# Design review: an antibody Fv against a CooT family nickel-binding protein

The target is a CooT family nickel-binding protein from a Pseudomonadota bacterium: MCQMSVVVEDEGVETMIMENVTHLQVSGTTIEVSAFFEDPRAVEGVFIQAIDFLGGKVILKKVRADSEILP

The starting Fv, numbered sequentially along each chain: VH: QVQLVQSGAEVKKPGASVKVSCKASGYTFTKHLMHWVRQAPGQGLEWMGYIYTYNGITEYNQKFKDRVTMTRDTSTSTVYMELSSLRSEDTAVYYCARGGDDSRALAYWGQGTLVTVSS VL: DVVMTQSPLSLPVTLGQPASISCRSSQSVVDSNGDTNFHWFQQRPGQSPRRLIYKVSNRSSGVPDRFSGSGSGTDFTLKISRVEAEDVGVYYCSQISERSMTFGGGTKVEIK

Folding the sequences together gives this model.
């Protein structure tokens, strides 16, 4: 419960970025995550899609190019 | 080539403070934690804490929590460890150390800084 | 805190003979991912510590293959298959838990 995982979801597939995350920092479209005794990792071109507090998961999703999402 | 170069030996009186520096080179400074470990003469190794160099967040061993402060300067790739209210039992060699790319285990060590606390 | 107990404290050895160092942790050092955060360090006289073995059995770059690590759960062993003069020093086991890093008390290896 007190341990959070961070994943990137792309077309229904989740890729694990880090387990036991203690810090998550948002800087524009870059998200940096860290855990006790672990070096931080930076994930570029993403945003937070969802946080599942009971499941202990932060779901990141890639930022799409505007040309792919025209009305 | 990863290198950790520490400041020189210090002699202090009880009650004073000491600030030891550790200059890193050969890697991206902000991508790795920096640890401090000390060793009293003839004694074993004792972990003091670490600092996340990218944002300055620290984790201290409970034993030192009230007396230790770790900071960093990203413009000079330097980490600092300050220990206050010095006692004779704080006489030790102080090491900065970095984990490996392969594990949390401390793969790279500074040359050590002898701090002597004497009346 | 996780206590690391090494034995022996002093280990006189004959050149060319094997040596073995034991380390016991007060609790499991296996994390939720199945990784065993247990490591060995060597400190030669007058030098900084050097990482020998990480995650139980992986030799660090530049460590001779006469050094090997093994163990599981709470019991771990460092072996030197044929001791050389440069192996003199103090050996430390280490664990990394979620909130702390602790070291064993050390084993002093000497040539007799």
């Amino acid at each position: 419960m007190c341990q959070m995982s961070v994943v990137v979801e792309d077309e229904g597939v989740e890729t694990m970025i880090m387990e036991n995350v203690t810090h998550l920092q948002v800087s524009g479209t870059t998200i940096e995550v860290s855990a006790f005794f672990e070096d931080p990792r930076a994930v570029e071109g993403v945003f937070i899609q969802a946080i599942d507090f009971l499941g202990g998961k932060v779901i990141l999703k890639k930022v799409r190019a505007d040309s792919e999402i025209l009305p | 080539q990863v290198q950790l170069v520490q400041s020189g030996a210090e002699v202090k009186k009880p009650g004073a403070s000491v600030k030891v520096s550790c200059k890193a080179s050969g890697y991206t400074f902000t991508k790795h934690l920096m640890h401090w470990v000390r060793q009293a003469p003839g004694q074993g190794l004792e972990w003091m804490g670490y600092i996340y160099t990218y944002n300055g967040i620290t984790e201290y061993n409970q034993k030192f929590k009230d007396r230790v402060t770790m900071t960093r300067d990203t413009s000079t790739s330097t980490v600092y460890m300050e220990l206050s209210s010095l006692r004779s039992e704080d006489t030790a060699v102080y090491y900065c150390a970095r984990g490996g790319d392969d594990s949390r285990a401390l793969a790279y060590w500074g040359q050590g800084t002898l701090v002597t606390v004497s009346s | 805190d996780v206590v690391m107990t090494q034995s022996p404290l002093s280990l006189p050895v004959t050149l060319g003979q094997p040596a073995s160092i034991s380390c016991r942790s007060s609790q499991s050092v296996v994390d939720s991912n199945g990784d065993t955060n247990f490591h060995w360090f060597q400190q030669r006289p007058g030098q900084s510590p050097r990482r020998l073995i990480y995650k139980v059995s992986n030799r660090s770059s530049g460590v001779p293959d006469r050094f090997s690590g093994s163990g599981s759960g709470t019991d771990f062993t460092l072996k030197i298959s044929r001791v050389e003069a440069e192996d003199v020093g103090v050996y430390y086991c280490s664990q990394i838990s979620e909130r702390s890093m602790t070291f064993g008390g050390g084993t002093k290896v000497e040539i007799k």

All structures and outcomes here are computed predictions, and none has been tested experimentally.

## The pocket around target F37

Trial 1 makes the edit light M101V in CDR-L3, where the methionine rests against target F37. Predicted binding is sharply reduced, so the starting design remains the parent, the best design so far. The variant has no reliable pose from which to read contacts. A short, branched valine may be unable to fill the space beside the target ring.

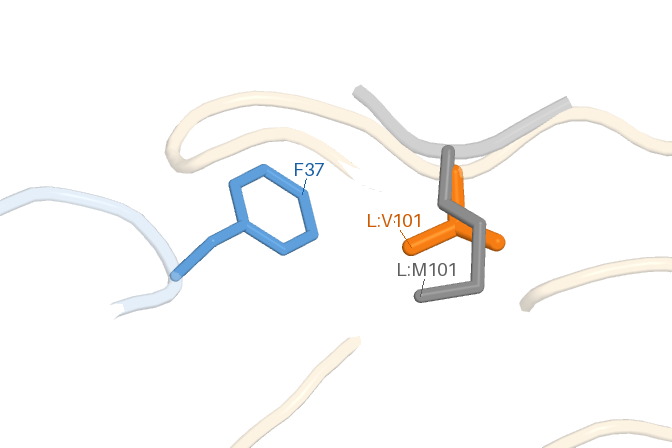
Light M101V laid onto the parent's pose beside target F37, with the old side chain gray, the new one orange and the target blue. These views use one predicted model apiece and draw its polar contacts as dashes; a bond that most other predictions lack is treated as absent in the text.

Trial 2 combines heavy G99Y in CDR-H3 with light V30L in CDR-L1. Neither original residue keeps a steady contact with the target. The pair is expected to help, and both edits enter the parent. Heavy Y99 lies against target F37 and hydrogen-bonds to its backbone, while light L30 makes no lasting contact. The tyrosine plausibly fills room that glycine leaves empty, though its effect is not isolated.

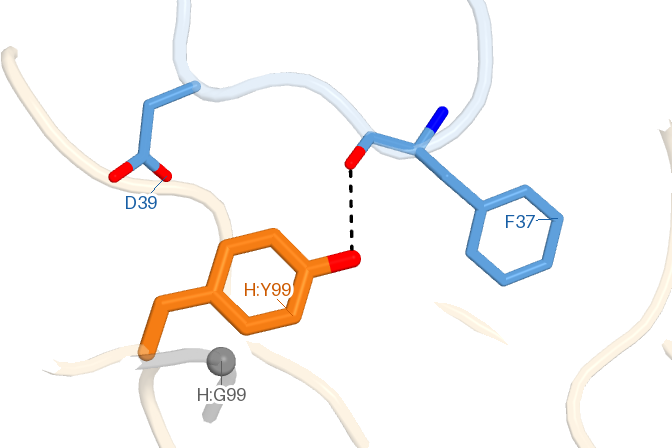
Heavy G99Y with target F37 and D39.

## CDR-H2 and the light-chain edge

Trial 3 pairs heavy Y52W with light I96V. The tyrosine touches target S34 and P40 and hydrogen-bonds to the A35 backbone, and the isoleucine meets target F37. Predicted binding is essentially unchanged, and the parent stays. Heavy W52 spreads over target S34, A35, F36 and P40 and bonds to the E38 backbone. Light V96 still reaches target F37, but heavy H35 and light M101 lose that ring, and light R99 loses target F36. The gains and losses may cancel.

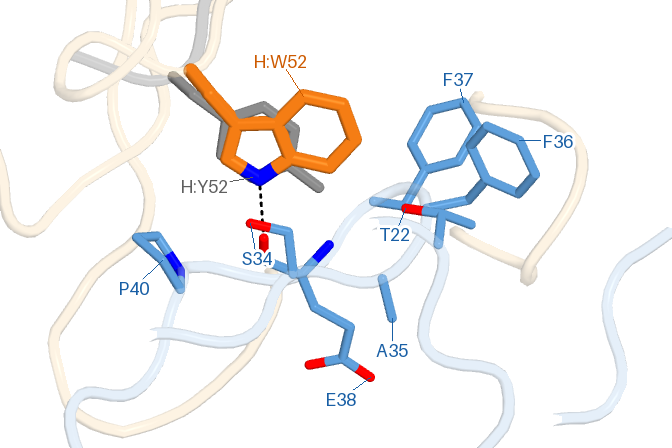
Heavy Y52W among target S34, A35, F36, E38 and P40.

Trial 4 makes heavy K31Q and heavy Y54F. The lysine only grazes target D39 and P40, while the tyrosine sits against target Q25 and E32. The variant comes out level in the prediction and is set aside. Heavy Q31 remains marginal, and heavy F54 contacts target E32, S34 and P40, suggesting that the hydroxyl is dispensable in this parent.

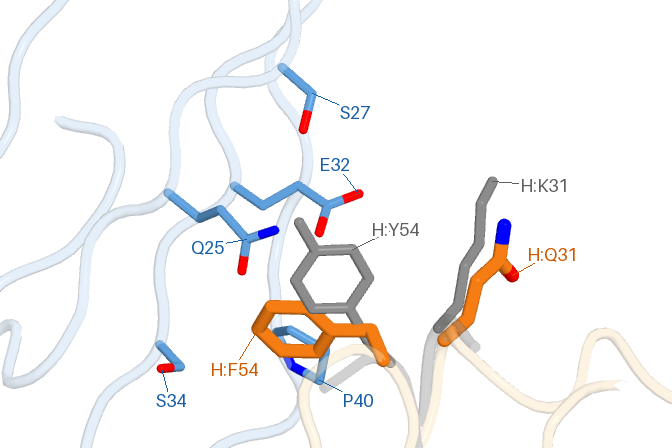
Heavy Y54F and K31Q with target Q25, E32, S34 and P40.

In trial 5, heavy Y54H replaces the same tyrosine beside target Q25 and E32, and light S100F replaces a serine that brushes target F37. The pair is expected neither to help nor to hurt, and is not kept. Heavy H54 rests on target P40, and heavy R104 gains contact with target F37. Light F100 still only skims that ring, so its added bulk apparently supplies little useful packing.

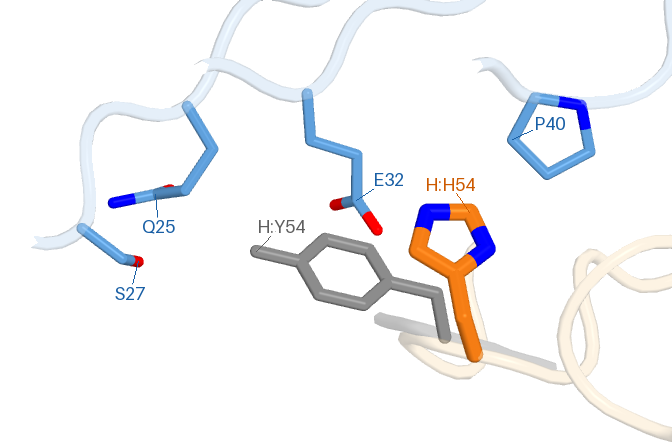
Heavy Y54H with target Q25, S27, E32 and P40.

Trial 6 tests light S32A and light S97H, at serines that lightly touch target N20 and F37, respectively. Predicted binding stays about the same, and the parent is retained. Neither new residue holds a contact, although heavy R104 again picks up target F37. Both serines seem to contribute little in this parent.

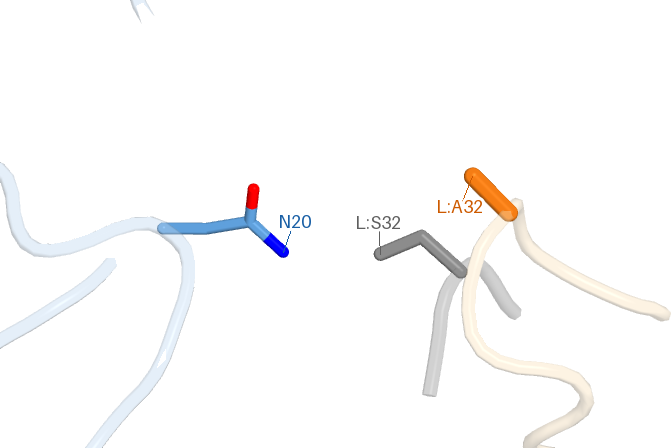
Light S32A near target N20.

## The heavy-chain loops along target E32 to P40

Trial 7 edits CDR-H3 with heavy D101G and heavy R104K. The aspartate has no consistent target contact, whereas the arginine lies against target E38 and forms a salt bridge with it. This variant is predicted to bind better and becomes the parent. Heavy K104 keeps those interactions and also touches target F37, while heavy G101 remains without a steady partner. Lysine may fit more neatly, or glycine may relax the loop and remove a negative charge facing an acidic target. The trial cannot separate these explanations.

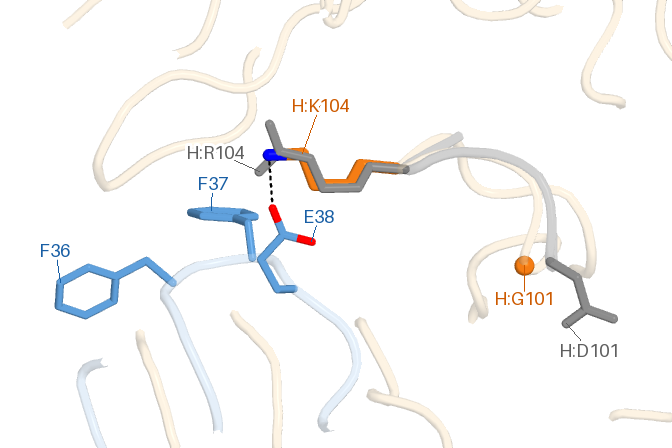
Heavy R104K and D101G with target F36, F37 and E38.

Trial 8 makes heavy Y52D alone. In this parent, the tyrosine contacts target S34 and P40 and hydrogen-bonds to the backbone of target A35 and E38. The edit is predicted to strengthen binding and is carried forward. Heavy D52 hydrogen-bonds to target S34 and still touches P40. Heavy L33 gains packing against target D39 and P40, and heavy Y54 reaches target A42 while losing its hydrogen bond to S34. The smaller residue may let its neighbors settle closer, outweighing any repulsion from nearby target E32.

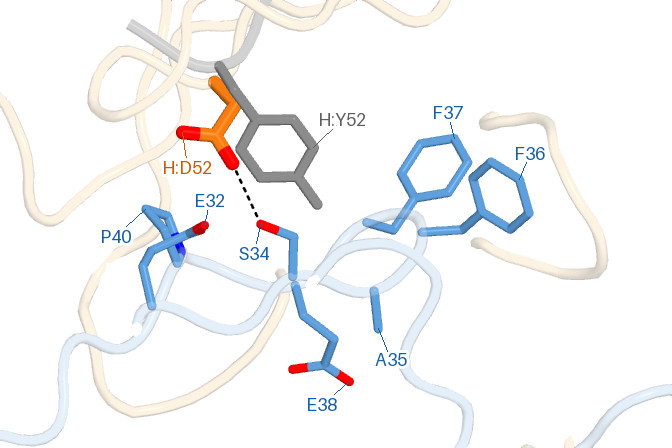
Heavy Y52D with target E32, S34, A35, E38 and P40.

Trial 9 changes CDR-H1 with heavy L33I and heavy H35Y. The leucine runs along target F37 through P40 and makes a backbone hydrogen bond to D39, and the histidine touches target F37. The variant falls far behind in the prediction and is dropped. No dependable pose emerges. Branching nearer the backbone or a larger ring could crowd this snug region, but either edit might be responsible.

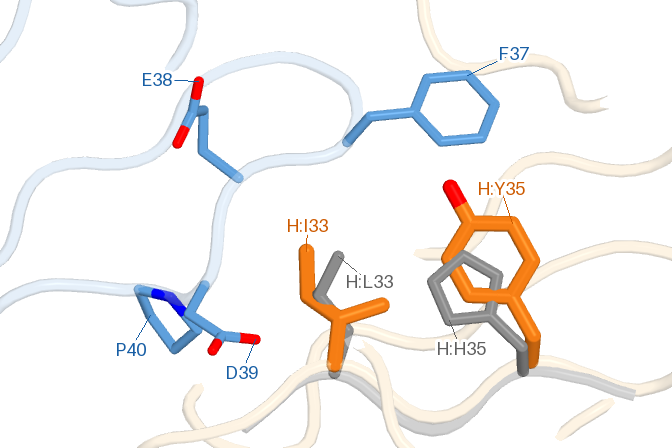
Heavy L33I and H35Y laid onto the parent's pose, with target F37, E38, D39 and P40.

Trial 10 combines heavy H32F and heavy D52Q. The histidine touches and hydrogen-bonds to target D39, while the aspartate bonds to target S34 and meets P40. Predicted binding is reduced, so the parent stands. Heavy F32 still touches target D39 but has no side-chain donor for the bond. Heavy Q52 keeps the bond to target S34, and heavy Y54 regains its own, yet the packing gained in trial 8 disappears. Both the missing bond and the looser fit could contribute.

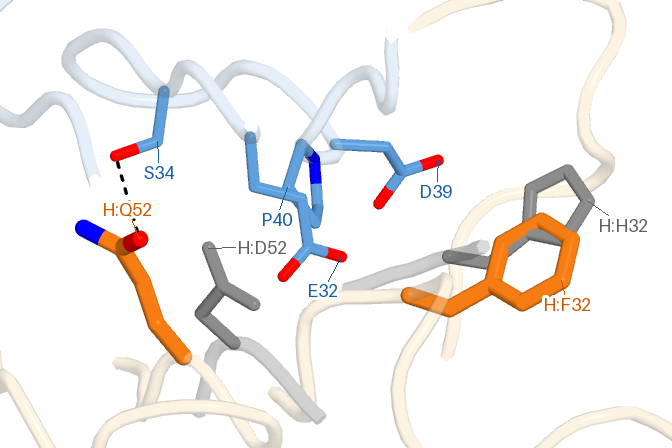
Heavy D52Q and H32F with target E32, S34, D39 and P40.

## The backbone of target F37 and its surroundings

Trial 11 makes heavy Y50I and light I96L. Both original side chains flank target F37, and the tyrosine also hydrogen-bonds to its backbone. The edits are expected to hurt greatly and are discarded. Both replacements still touch the ring, but isoleucine cannot supply the hydrogen bond. Heavy D52 also loses its bond to target S34, heavy K104 leaves target F37, and light R99 leaves target F36. Hydrophobic contact alone may be too little to hold the target loop in place, though the light-chain edit could share the blame.

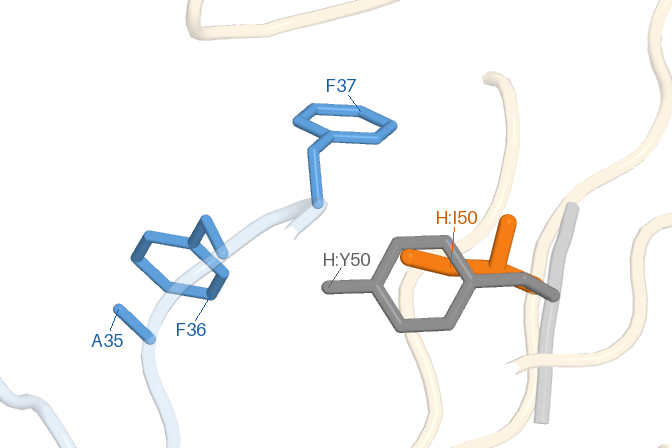
Heavy Y50I with target A35, F36 and F37.

Trial 12 pairs heavy Y50R, at the tyrosine holding target F37, with light N33S, at an asparagine that skims target E19 and E38. The variant is predicted to bind much worse and is not adopted. Heavy R50 bonds to the backbone of target A35 and F36 and no longer contacts F37. Light S33 only grazes target E19, to which light S32 now hydrogen-bonds. Heavy L33 loses its packing against target D39, and heavy D52 its bond to target S34. The new polar contacts apparently cannot replace the old fit.

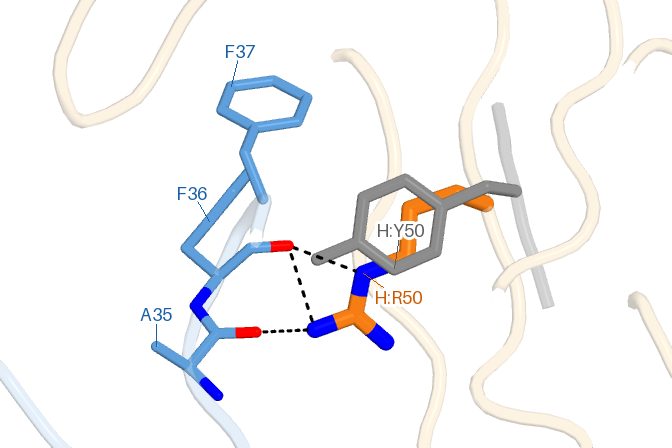
Heavy Y50R with target A35, F36 and F37.

Trial 13 tests heavy K31L, where the lysine makes glancing contact with target D39 and P40. Predicted binding is about unchanged, and the lysine stays. The leucine only brushes those residues and target A42, while heavy H32 loses its packing against target D39. As with glutamine, the position seems too peripheral for its chemistry to matter much.

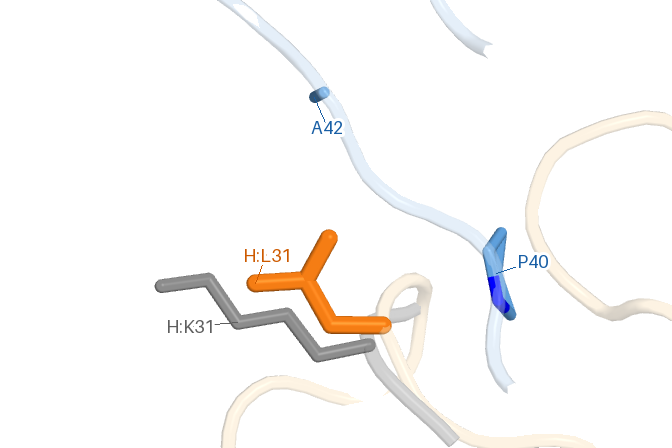
Heavy K31L near target P40 and A42.

## CDR-H2 and CDR-H3 around the target loop

Trial 14 joins heavy D52Q with heavy Y99K. The aspartate engages target S34 and P40, and the tyrosine both lies against target F37 and bonds to its backbone. Together the edits are predicted to weaken binding severely, and neither is kept. Heavy K99 trades target F37 for E38 and D39, forming a salt bridge with the latter. Heavy Q52 still bonds to target S34, but heavy L33 loses packing against target D39 and P40, and heavy Y54 leaves P40. The salt bridge seems a poor exchange for these losses.

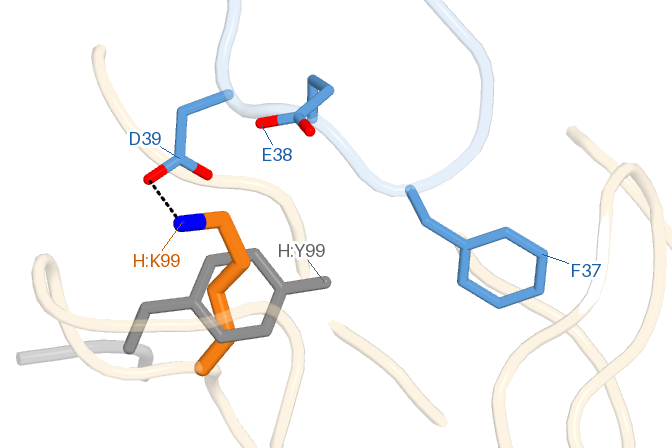
Heavy Y99K with target F37, E38 and D39.

Trial 15 makes heavy Y54F and heavy Y99E. The first tyrosine now covers target E32, P40 and A42, and the second holds target F37. The variant comes out far behind in the prediction, leaving the parent in place. It cannot be docked with confidence. Because heavy Y54F is tolerated in trial 4, albeit in an earlier parent, suspicion falls on the glutamate, which removes a ring and brings negative charge toward target E38 and D39.

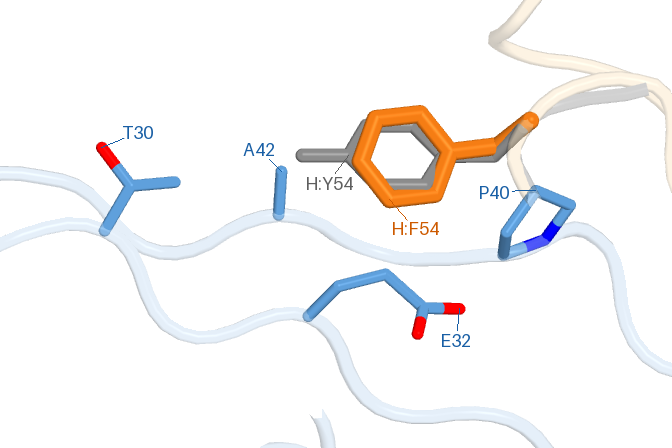
Heavy Y54F laid onto the parent's pose, with target T30, E32, P40 and A42.

Trial 16 makes heavy Y50R by itself, replacing the tyrosine that touches target F37 and bonds to its backbone. Predicted binding is greatly reduced, and the edit is rejected. Arginine again bonds to the backbone of target A35 and F36. The losses at heavy L33 and D52 seen in trial 12 recur, and heavy Y54 leaves target A42. This edit is thus enough for a large predicted loss without light N33S, probably because the site needs tyrosine's combination of ring and hydroxyl.

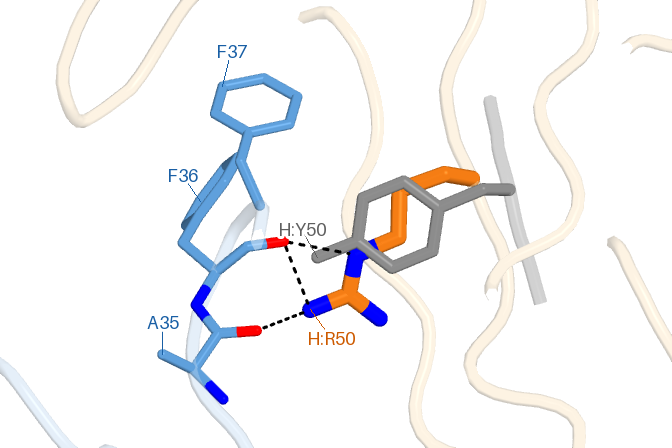
Heavy Y50R beside target A35, F36 and F37.

Trial 17 combines heavy D52E, at the aspartate contacting target S34 and P40, with heavy Y99K, at the tyrosine on target F37. The variant is predicted to bind worse, and the parent stays. Heavy K99 again forms a salt bridge with target D39. Heavy E52 bonds to target S34 near E32 but does not pack against P40. Heavy L33 loses packing against target D39, and heavy Y54 against target P40 and A42. The drop is milder than in trial 14, which differs only in having glutamine at heavy 52. An acid therefore seems preferable there, for reasons the contacts do not explain.

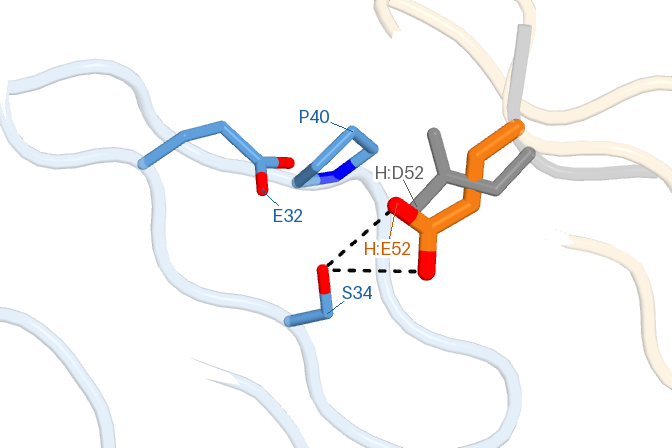
Heavy D52E with target E32, S34 and P40.

## The whole interface

The best design comes from trial 8 and carries heavy Y52D, G99Y, D101G and R104K with light V30L. It is predicted to bind far better than the starting Fv, and its interface is modelled with confidence.

Its sequence: VH: QVQLVQSGAEVKKPGASVKVSCKASGYTFTKHLMHWVRQAPGQGLEWMGYIDTYNGITEYNQKFKDRVTMTRDTSTSTVYMELSSLRSEDTAVYYCARYGGDSKALAYWGQGTLVTVSS VL: DVVMTQSPLSLPVTLGQPASISCRSSQSVLDSNGDTNFHWFQQRPGQSPRRLIYKVSNRSSGVPDRFSGSGSGTDFTLKISRVEAEDVGVYYCSQISERSMTFGGGTKVEIK

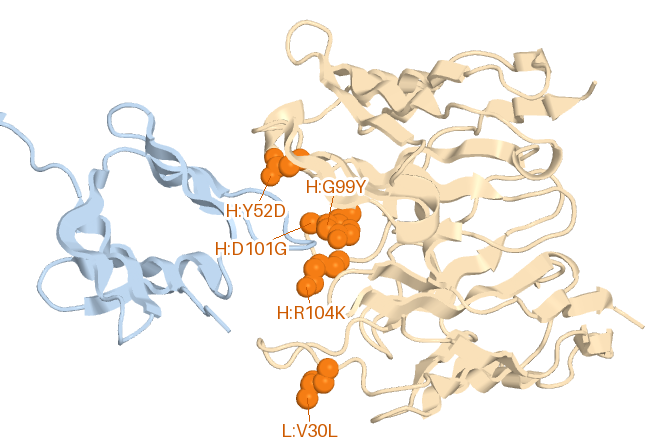
The final complex, with the target pale blue, the binder pale orange and the side chains that differ from the start as orange spheres.

The predictions favor a binder that encloses target F37 and hydrogen-bonds to its backbone. Tyrosines at heavy 50 and 99 do both jobs, with heavy L33, H35 and W47 and light I96 and M101 completing the pocket. Heavy E59 and light R99 cover neighboring target F36. The acidic part of the loop is met by a positive side chain at heavy 104 for target E38 and a hydrogen-bonding histidine at heavy 32 for target D39.

Beside target S34 and P40, the predictions favor a short, acidic residue at heavy 52, with a ring at heavy 54. In the final model, heavy N55 also hydrogen-bonds to target E32 and S34, and light S32 to target N20. Heavy 31 and light 97 and 100 appear tolerant, but the edits tried there bring no predicted gain.

The predictions argue against shortening light M101 to valine, replacing heavy Y50, putting a charge at heavy 99, lengthening heavy D52, or changing heavy L33 and H35 together. Only light M101V and heavy Y50R show their predicted harm as single edits, so the other cautions rest on pairs. Throughout, a new hydrogen bond or salt bridge is not expected to repay a loss of close fit around target F37.